# Reshaping a minibinder against the phosphatase TpbA

An arginine sits on a strand of TpbA, a protein tyrosine phosphatase from Pseudomonas, offering a partner both its backbone and its long, charged side chain. Beside that strand lies a helix with a mix of greasy and polar residues. Together they form the site for a 63-residue minibinder.

The target sequence: MAIVPRLRTLALATLIALGSPVLAAHADARPDTWAQPLDTSFNLYRMSPTLYRSAMPHSQDVALLEKLGVHSVLTFTKPDDKAWLGGAPVQVLRYPTHADHVDDADVIAVLHILQTAQQQGPVLMHCSHGRDRTGLFAAMYRIVIQGWSKEEALKEMVDGGFGHADDMGPAIHYVQNVEVEAVRTAMREGRCSTSLFSLCNLKGLVEGSLGTTQAAAPPAPAKP

The starting binder: EDDLILSLSINGKDYYLTKKKVYVFKDGKLLGSSDPKDMEEFFKKYGLDDPSVKIFADFFLSQ

Modelled complex:
């Protein structure tokens, strides 16, 4: 009896009956600053009053997203979210990518898109499972926009209940290796990354420097 | 679209930014396209009268 209060992991005491102290400790440990679960059926979490993250939603999820006031959805997948939104009055944004091909330019572009969309109301960002691509951009949002350390963002990514760490390898690798101050500086200065002026400043670079081989690539229309 | 960089679907218009072209569609019909180097004129013609599009356009053009 008296021994239980000594550890401060007292929530442990009632749960120790079935397992190790580690299990009980995990039950009580979620920080208030971490994304909070709203609907585990599609991995929906609230990161802030204006930012949500999830797996791919379905048509039955639309009513909840409308109740939360979601104004824009951003997908990192190829499918168009209009397919499940069913005409709901939500802005649809797509930035198709794969986590193992994300670079600093993609991160800077996505963070700018999120901030721009957040000016108009809450944003949901998602990929297929809400773990790898979504986890990468969520961690970078914490670091760059909310000023978190890399270590705090990685801990949320891995331990936050979004999925198994084995399914987040590319995202973990990117966040572990990113030069955080370089990305923060680029965001503050309004720059695109040095790699490709994809979204931020296309007019100066597009004309002659896009690998000419598949530039016009084919051919929606007539080809020569 | 294999070289799609970004798309925006806002107020019944669909904007597509690719490596080679910027497109706008309304109700599934192509309204116009432009070379990305001419993006400022493109958004003036097709987008700046919608406040939601304007903030995205203003961001892209401020670079």

All the structures and binding outcomes here are computer predictions, with none measured in a lab.

At the start, the binder's first strand pairs with the target's, S7 opposite target R94 and S9 opposite target V92. Its second helix lays I55, F56 and F59 against the target helix around H112, T116 and A117. Each variant is compared with the baseline, the best design up to that point.

## 1. S7D

Binder S7 shares a backbone hydrogen bond with target R94, plus another hydrogen bond to the same residue.

The predicted effect of S7D on binding is strongly detrimental, and the binder no longer settles into a reliable position. Aspartate facing arginine looks like a ready-made salt bridge, but aspartate is also a poor strand former, and it may unsettle the backbone pairing.

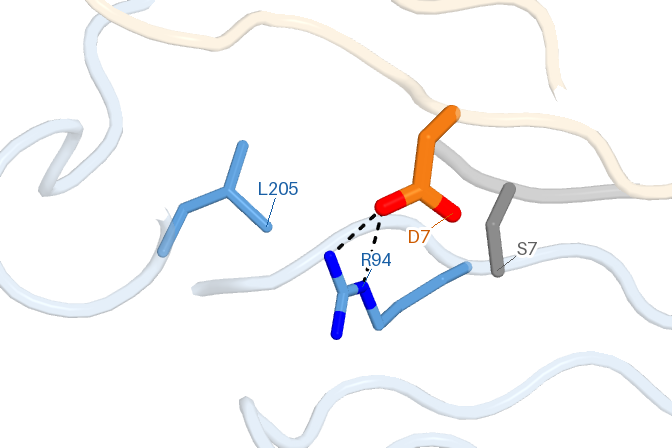
S7D near target R94 and L205, with the old side chain gray, the new one orange and target residues blue. These views use one predicted model apiece and draw its polar contacts as dashes; the description keeps to bonds found in a majority of the models.

## 2. S9I + K37E

Binder S9 rests against target K82 and V92 and bonds to the V92 backbone. Binder K37, in a loop, only grazes target E207.

The thing to know about S9I + K37E is that it greatly weakens the predicted interaction, leaving no trustworthy arrangement to inspect. Isoleucine might crowd K82, or the new glutamate might repel E207. The variant cannot separate these possibilities.

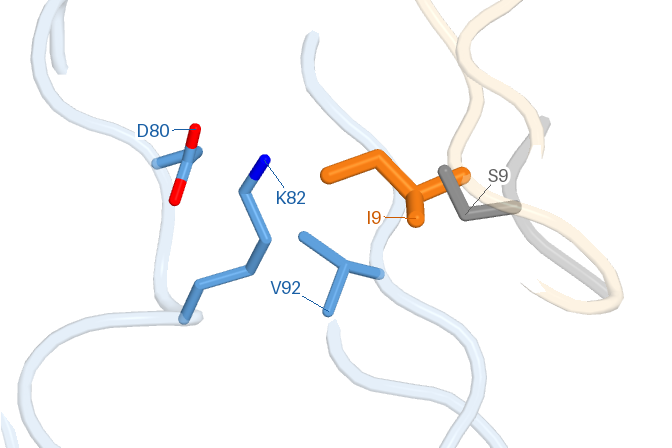
S9I beside target D80, K82 and V92.

## 3. D3E

D3 lies in the binder's opening loop and has no lasting contact with the target.

Applied to this binder, D3E is predicted to be beneficial, and it enters the baseline. The binder moves on the target, yet E3, with the same charge and one more methylene, makes no stable contact either. The contacts don't explain the gain.

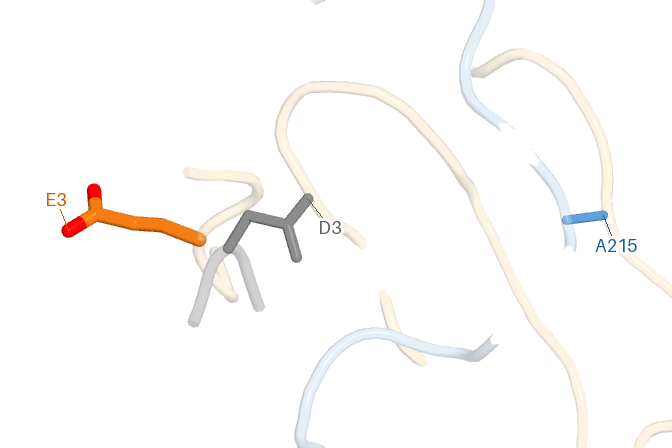
D3E with target A215.

## 4. L6Q

In the baseline, L6 on the binder's first strand lightly brushes target R94, Y95 and I113.

The effect of L6Q on modelled binding is severely unfavorable, with no dependable placement of the binder. Light contact evidently need not mean a dispensable residue. This side chain sits where the target's strand meets its helix, and a polar amide probably fits poorly among the nonpolar groups there.

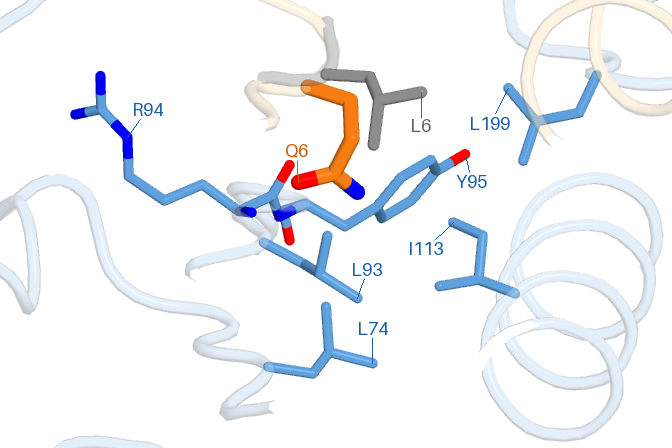
L6Q laid onto the baseline pose, among target residues including L93, R94, Y95 and I113.

## 5. S9P

Here binder S9, which touches target K82 and pairs with the V92 backbone, is replaced on its own.

S9P sharply weakens the predicted interaction, and no convincing complex forms. Proline has no backbone NH to donate and bends strands, so it likely breaks the pairing with V92.

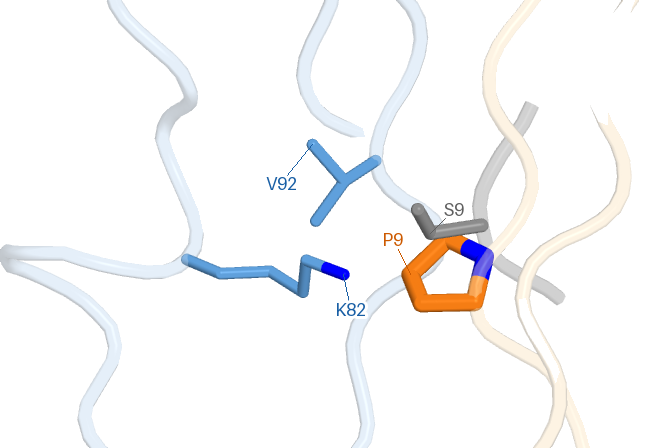
S9P laid onto the baseline pose, next to target K82 and V92.

## 6. Y23K + S52N

Y23, on the binder's third strand, has no consistent target contact at this stage. S52, in its second helix, hydrogen-bonds to target Q120.

Together, these replacements are predicted to be highly detrimental, and the binder's position becomes uncertain. Losing an aromatic ring could disturb the binder's own sheet, or asparagine could fit badly at Q120. This variant alone cannot say.

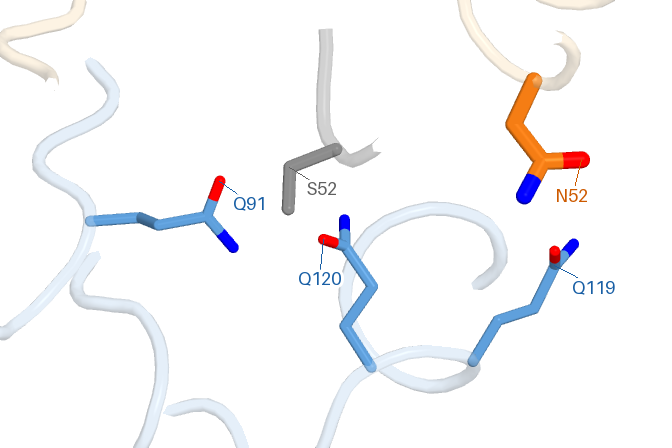
S52N laid onto the baseline pose, near target Q91, Q119 and Q120.

## 7. A57L

A57 belongs to the binder's second helix and does not engage the target.

The computed effect of A57L on binding is favorable, so it joins D3E in the baseline. L57 stays off the target too, but the binder repositions. F56 gains target I113, and F59 reaches target I108 and C192, while S52 and I55 let go of target Q120, and M39 of target L202. The larger side chain may act indirectly, by changing how the helix sits within the binder.

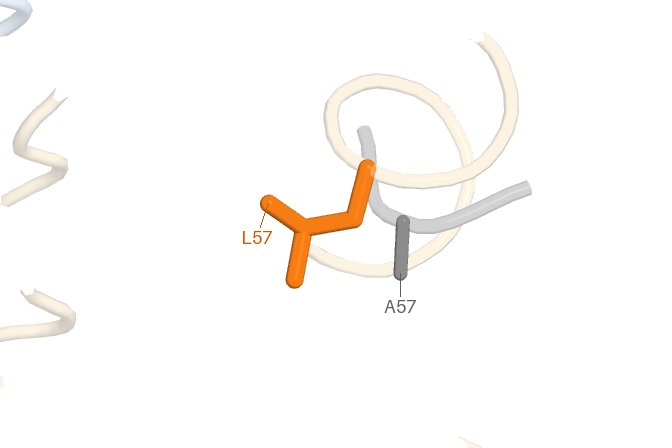
A57L, with no target residue close enough to draw.

## 8. I10T + S62V

Binder I10 leans on target Q91 from the first strand. S62, in the binder's tail, has no regular partner.

This pair strengthens the predicted interaction, and both replacements carry forward. T10 keeps the contact with Q91 and adds a hydrogen bond to it, while V62 meets target N201. As the binder shifts, L8 and S52 also reach Q91 and K54 meets target T116, though F56 loses target L93, I113 and T116.

Threonine keeps isoleucine's strand-friendly branching and adds a hydroxyl, which plausibly suits a glutamine neighbor. Still, either replacement could be responsible.

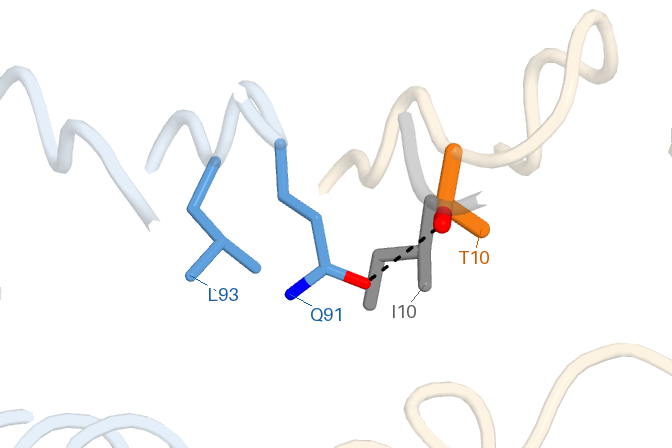
I10T beside target Q91 and L93.

## 9. L6F + P51L

Binder L6 now skims target L93, R94, Y95 and I113. P51, early in the binder's second helix, only just reaches target Q120.

Applied to this baseline, L6F + P51L is predicted to help binding, and both are kept. F6 presses against all the residues that leucine skimmed, and L51 lies along target T116, Q119 and Q120. The binder adjusts, with new hydrogen bonds from S9 to target K82 and from D49 to Q120, and F59 meets Y95. T10 loses Q91, and K54 loses a hydrogen bond to Q119.

Both larger hydrophobic side chains appear to fill loosely occupied space, though the credit cannot be divided. At position 6, that reading agrees with the poor showing of glutamine.

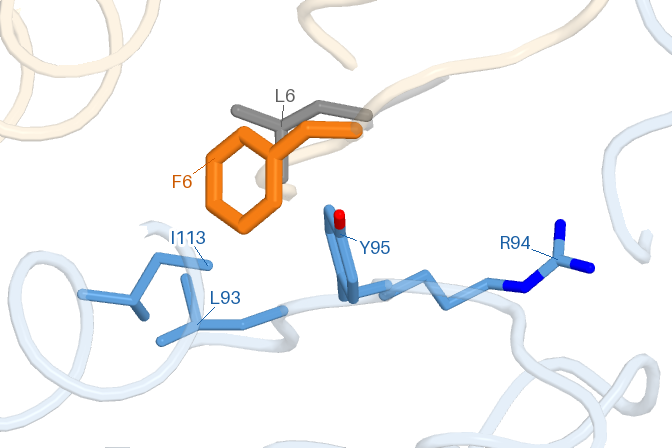
L6F against target L93, R94, Y95 and I113.

## 10. L4F + S52D

L4, in the binder's opening loop, makes glancing contact with target R94 and P96. Binder S52 hydrogen-bonds to target Q91 and Q120.

The predicted effect on binding is roughly neutral, so the baseline stands. F4 sits more firmly on R94 and P96, and D52 keeps both glutamine partners. Binder S7 gains a hydrogen bond to R94 and T10 touches Q91 again, but D49 loses Q120. The gains and losses may simply cancel.

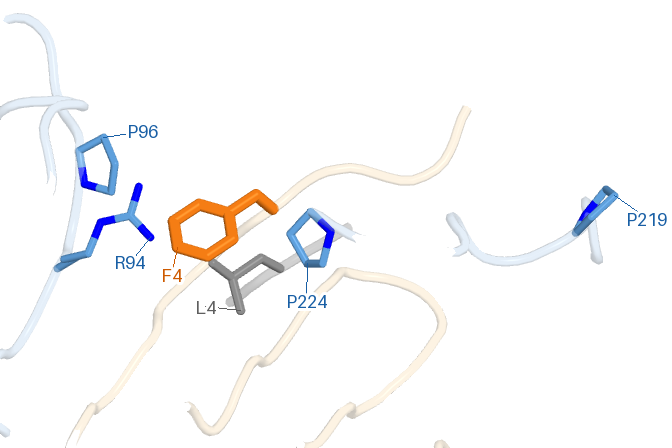
L4F with target R94, P96, P219 and P224.

## 11. Y16D

Y16, on the binder's second strand, lies against P221 in the target's proline-rich tail.

Y16D drastically weakens the modelled interaction, and no credible binding position emerges. Aromatic rings stack well on proline, which a small charged side chain cannot imitate. Aspartate may also destabilize the binder's sheet.

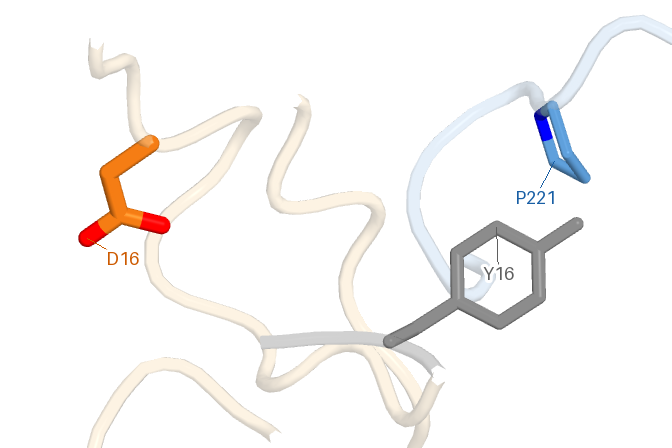
Y16D laid onto the baseline pose, beside target P221.

## 12. L4P + S52N

Binder L4 is again the lightly touching neighbor of target R94 and P96, and S52 the link between target Q91 and Q120.

This combination is predicted to be detrimental to binding and is dropped. N52 keeps both hydrogen bonds, whereas P4 falls out of contact. Binder T10 regains Q91, but L8 loses it, and the bonds from S9 to target K82 and from D49 to Q120 disappear. Proline may distort the approach to the first strand, although two replacements are in play.

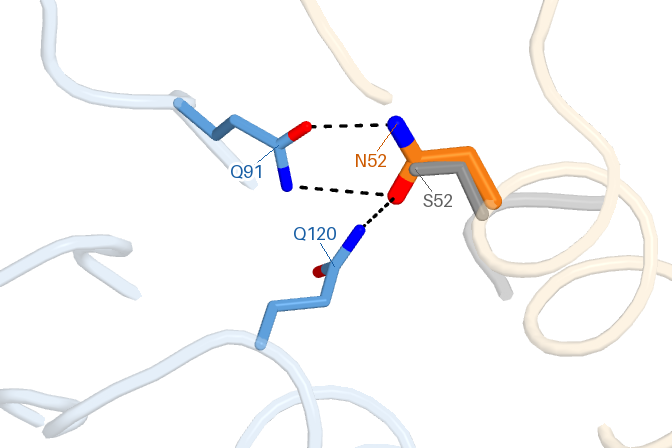
S52N with target Q91 and Q120.

## 13. S52N

This variant replaces only binder S52, the hydrogen-bonding partner of target Q91 and Q120.

The effect of S52N on predicted binding is about neutral, and the baseline keeps serine. Asparagine bonds to the same glutamines. Binder S7 gains a bond to target R94 and T10 takes over from L8 at Q91, while D49 loses Q120.

This points to L4P as the likely cost in variant 12. It also casts suspicion on Y23K in variant 6, though that baseline was different.

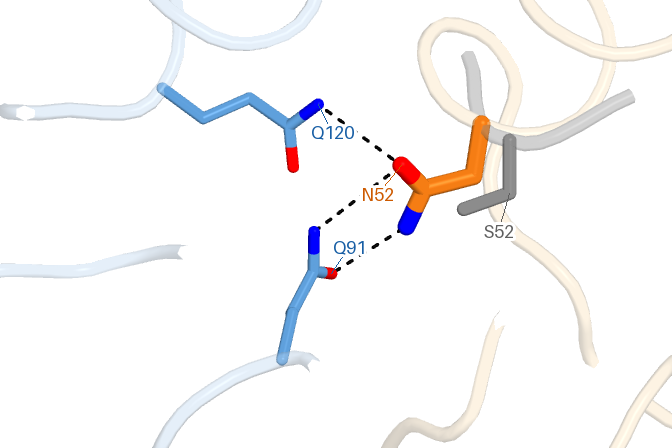
The single replacement S52N, with target Q91 and Q120.

## 14. D14S + I55V

Binder D14 forms a salt bridge with target K82. Binder I55 nestles against I113, T116 and A117 on the target helix.

These two trims greatly weaken the predicted interaction. S14 manages a hydrogen bond to K82 but offers no charge, and V55 no longer reaches A117. Binder L51 also slips off T116, and D49 loses target Q120. The lost charge pair, the thinner helix packing or both could be to blame.

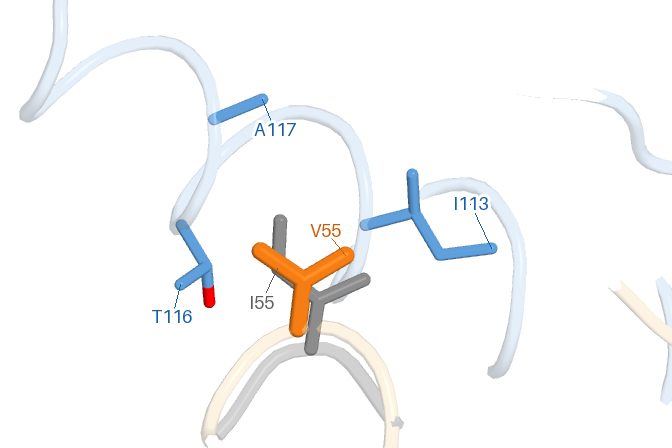
I55V with target I113, T116 and A117, the old binder laid onto the new pose.

## 15. S52N + L61A

Binder S52 bridges target Q91 and Q120, while L61, in the tail, rests on target R191.

Applied here, the pair is predicted to be about neutral for binding and is not adopted. N52 keeps its glutamine bonds, with T10 again replacing L8 at Q91 and D49 losing Q120. A61 trades R191 for target C200, including a backbone hydrogen bond. Since S52N is neutral alone, the tail seems able to spare its leucine.

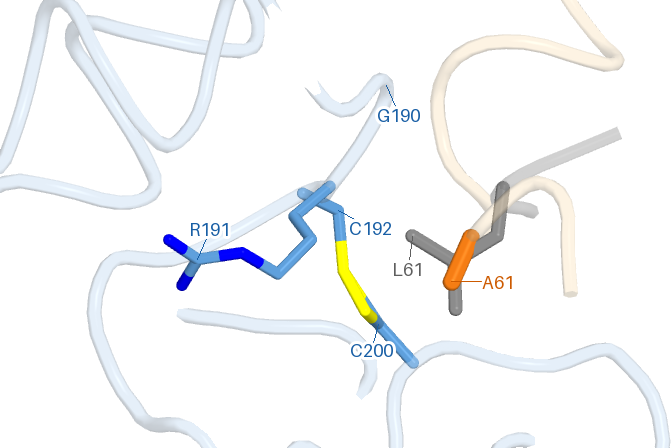
L61A near target G190, R191, C192 and C200.

## What TpbA wants from a binder

The best design is variant 9, carrying D3E + L6F + I10T + P51L + A57L + S62V. It is predicted to bind far better than the start, with a confidently modelled interface.

The final binder: EDELIFSLSTNGKDYYLTKKKVYVFKDGKLLGSSDPKDMEEFFKKYGLDDLSVKIFLDFFLVQ

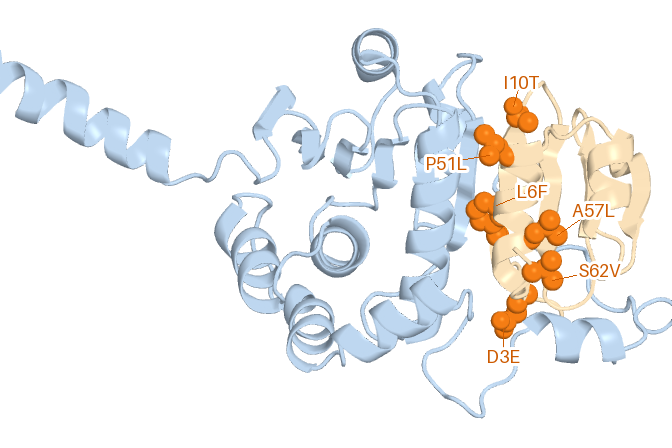
The final complex, with the target pale blue, the binder pale orange and the side chains that differ from the start as orange spheres.

The predictions favor a binder strand paired with target V92 and R94, with serines at 7 and 9 and a large hydrophobic residue at 6 where the target's strand meets its helix. They favor hydrophobic bulk along that helix too, supplied by binder L51, I55 and F59, although these positions are never tested singly. Binder D14 provides a negative charge for target K82, and Y16 a ring for target P221.

Position 52 accepts serine, asparagine or, in the one pairing tried, aspartate between target Q91 and Q120, and position 61 seems forgiving. E3 and L57 are favored without steady target contact.

The predictions argue against aspartate at 7 or 16, glutamine at 6, proline at 9 and probably at 4, and trimming D14 and I55 together. The pairs S9I + K37E and Y23K + S52N are also disfavored.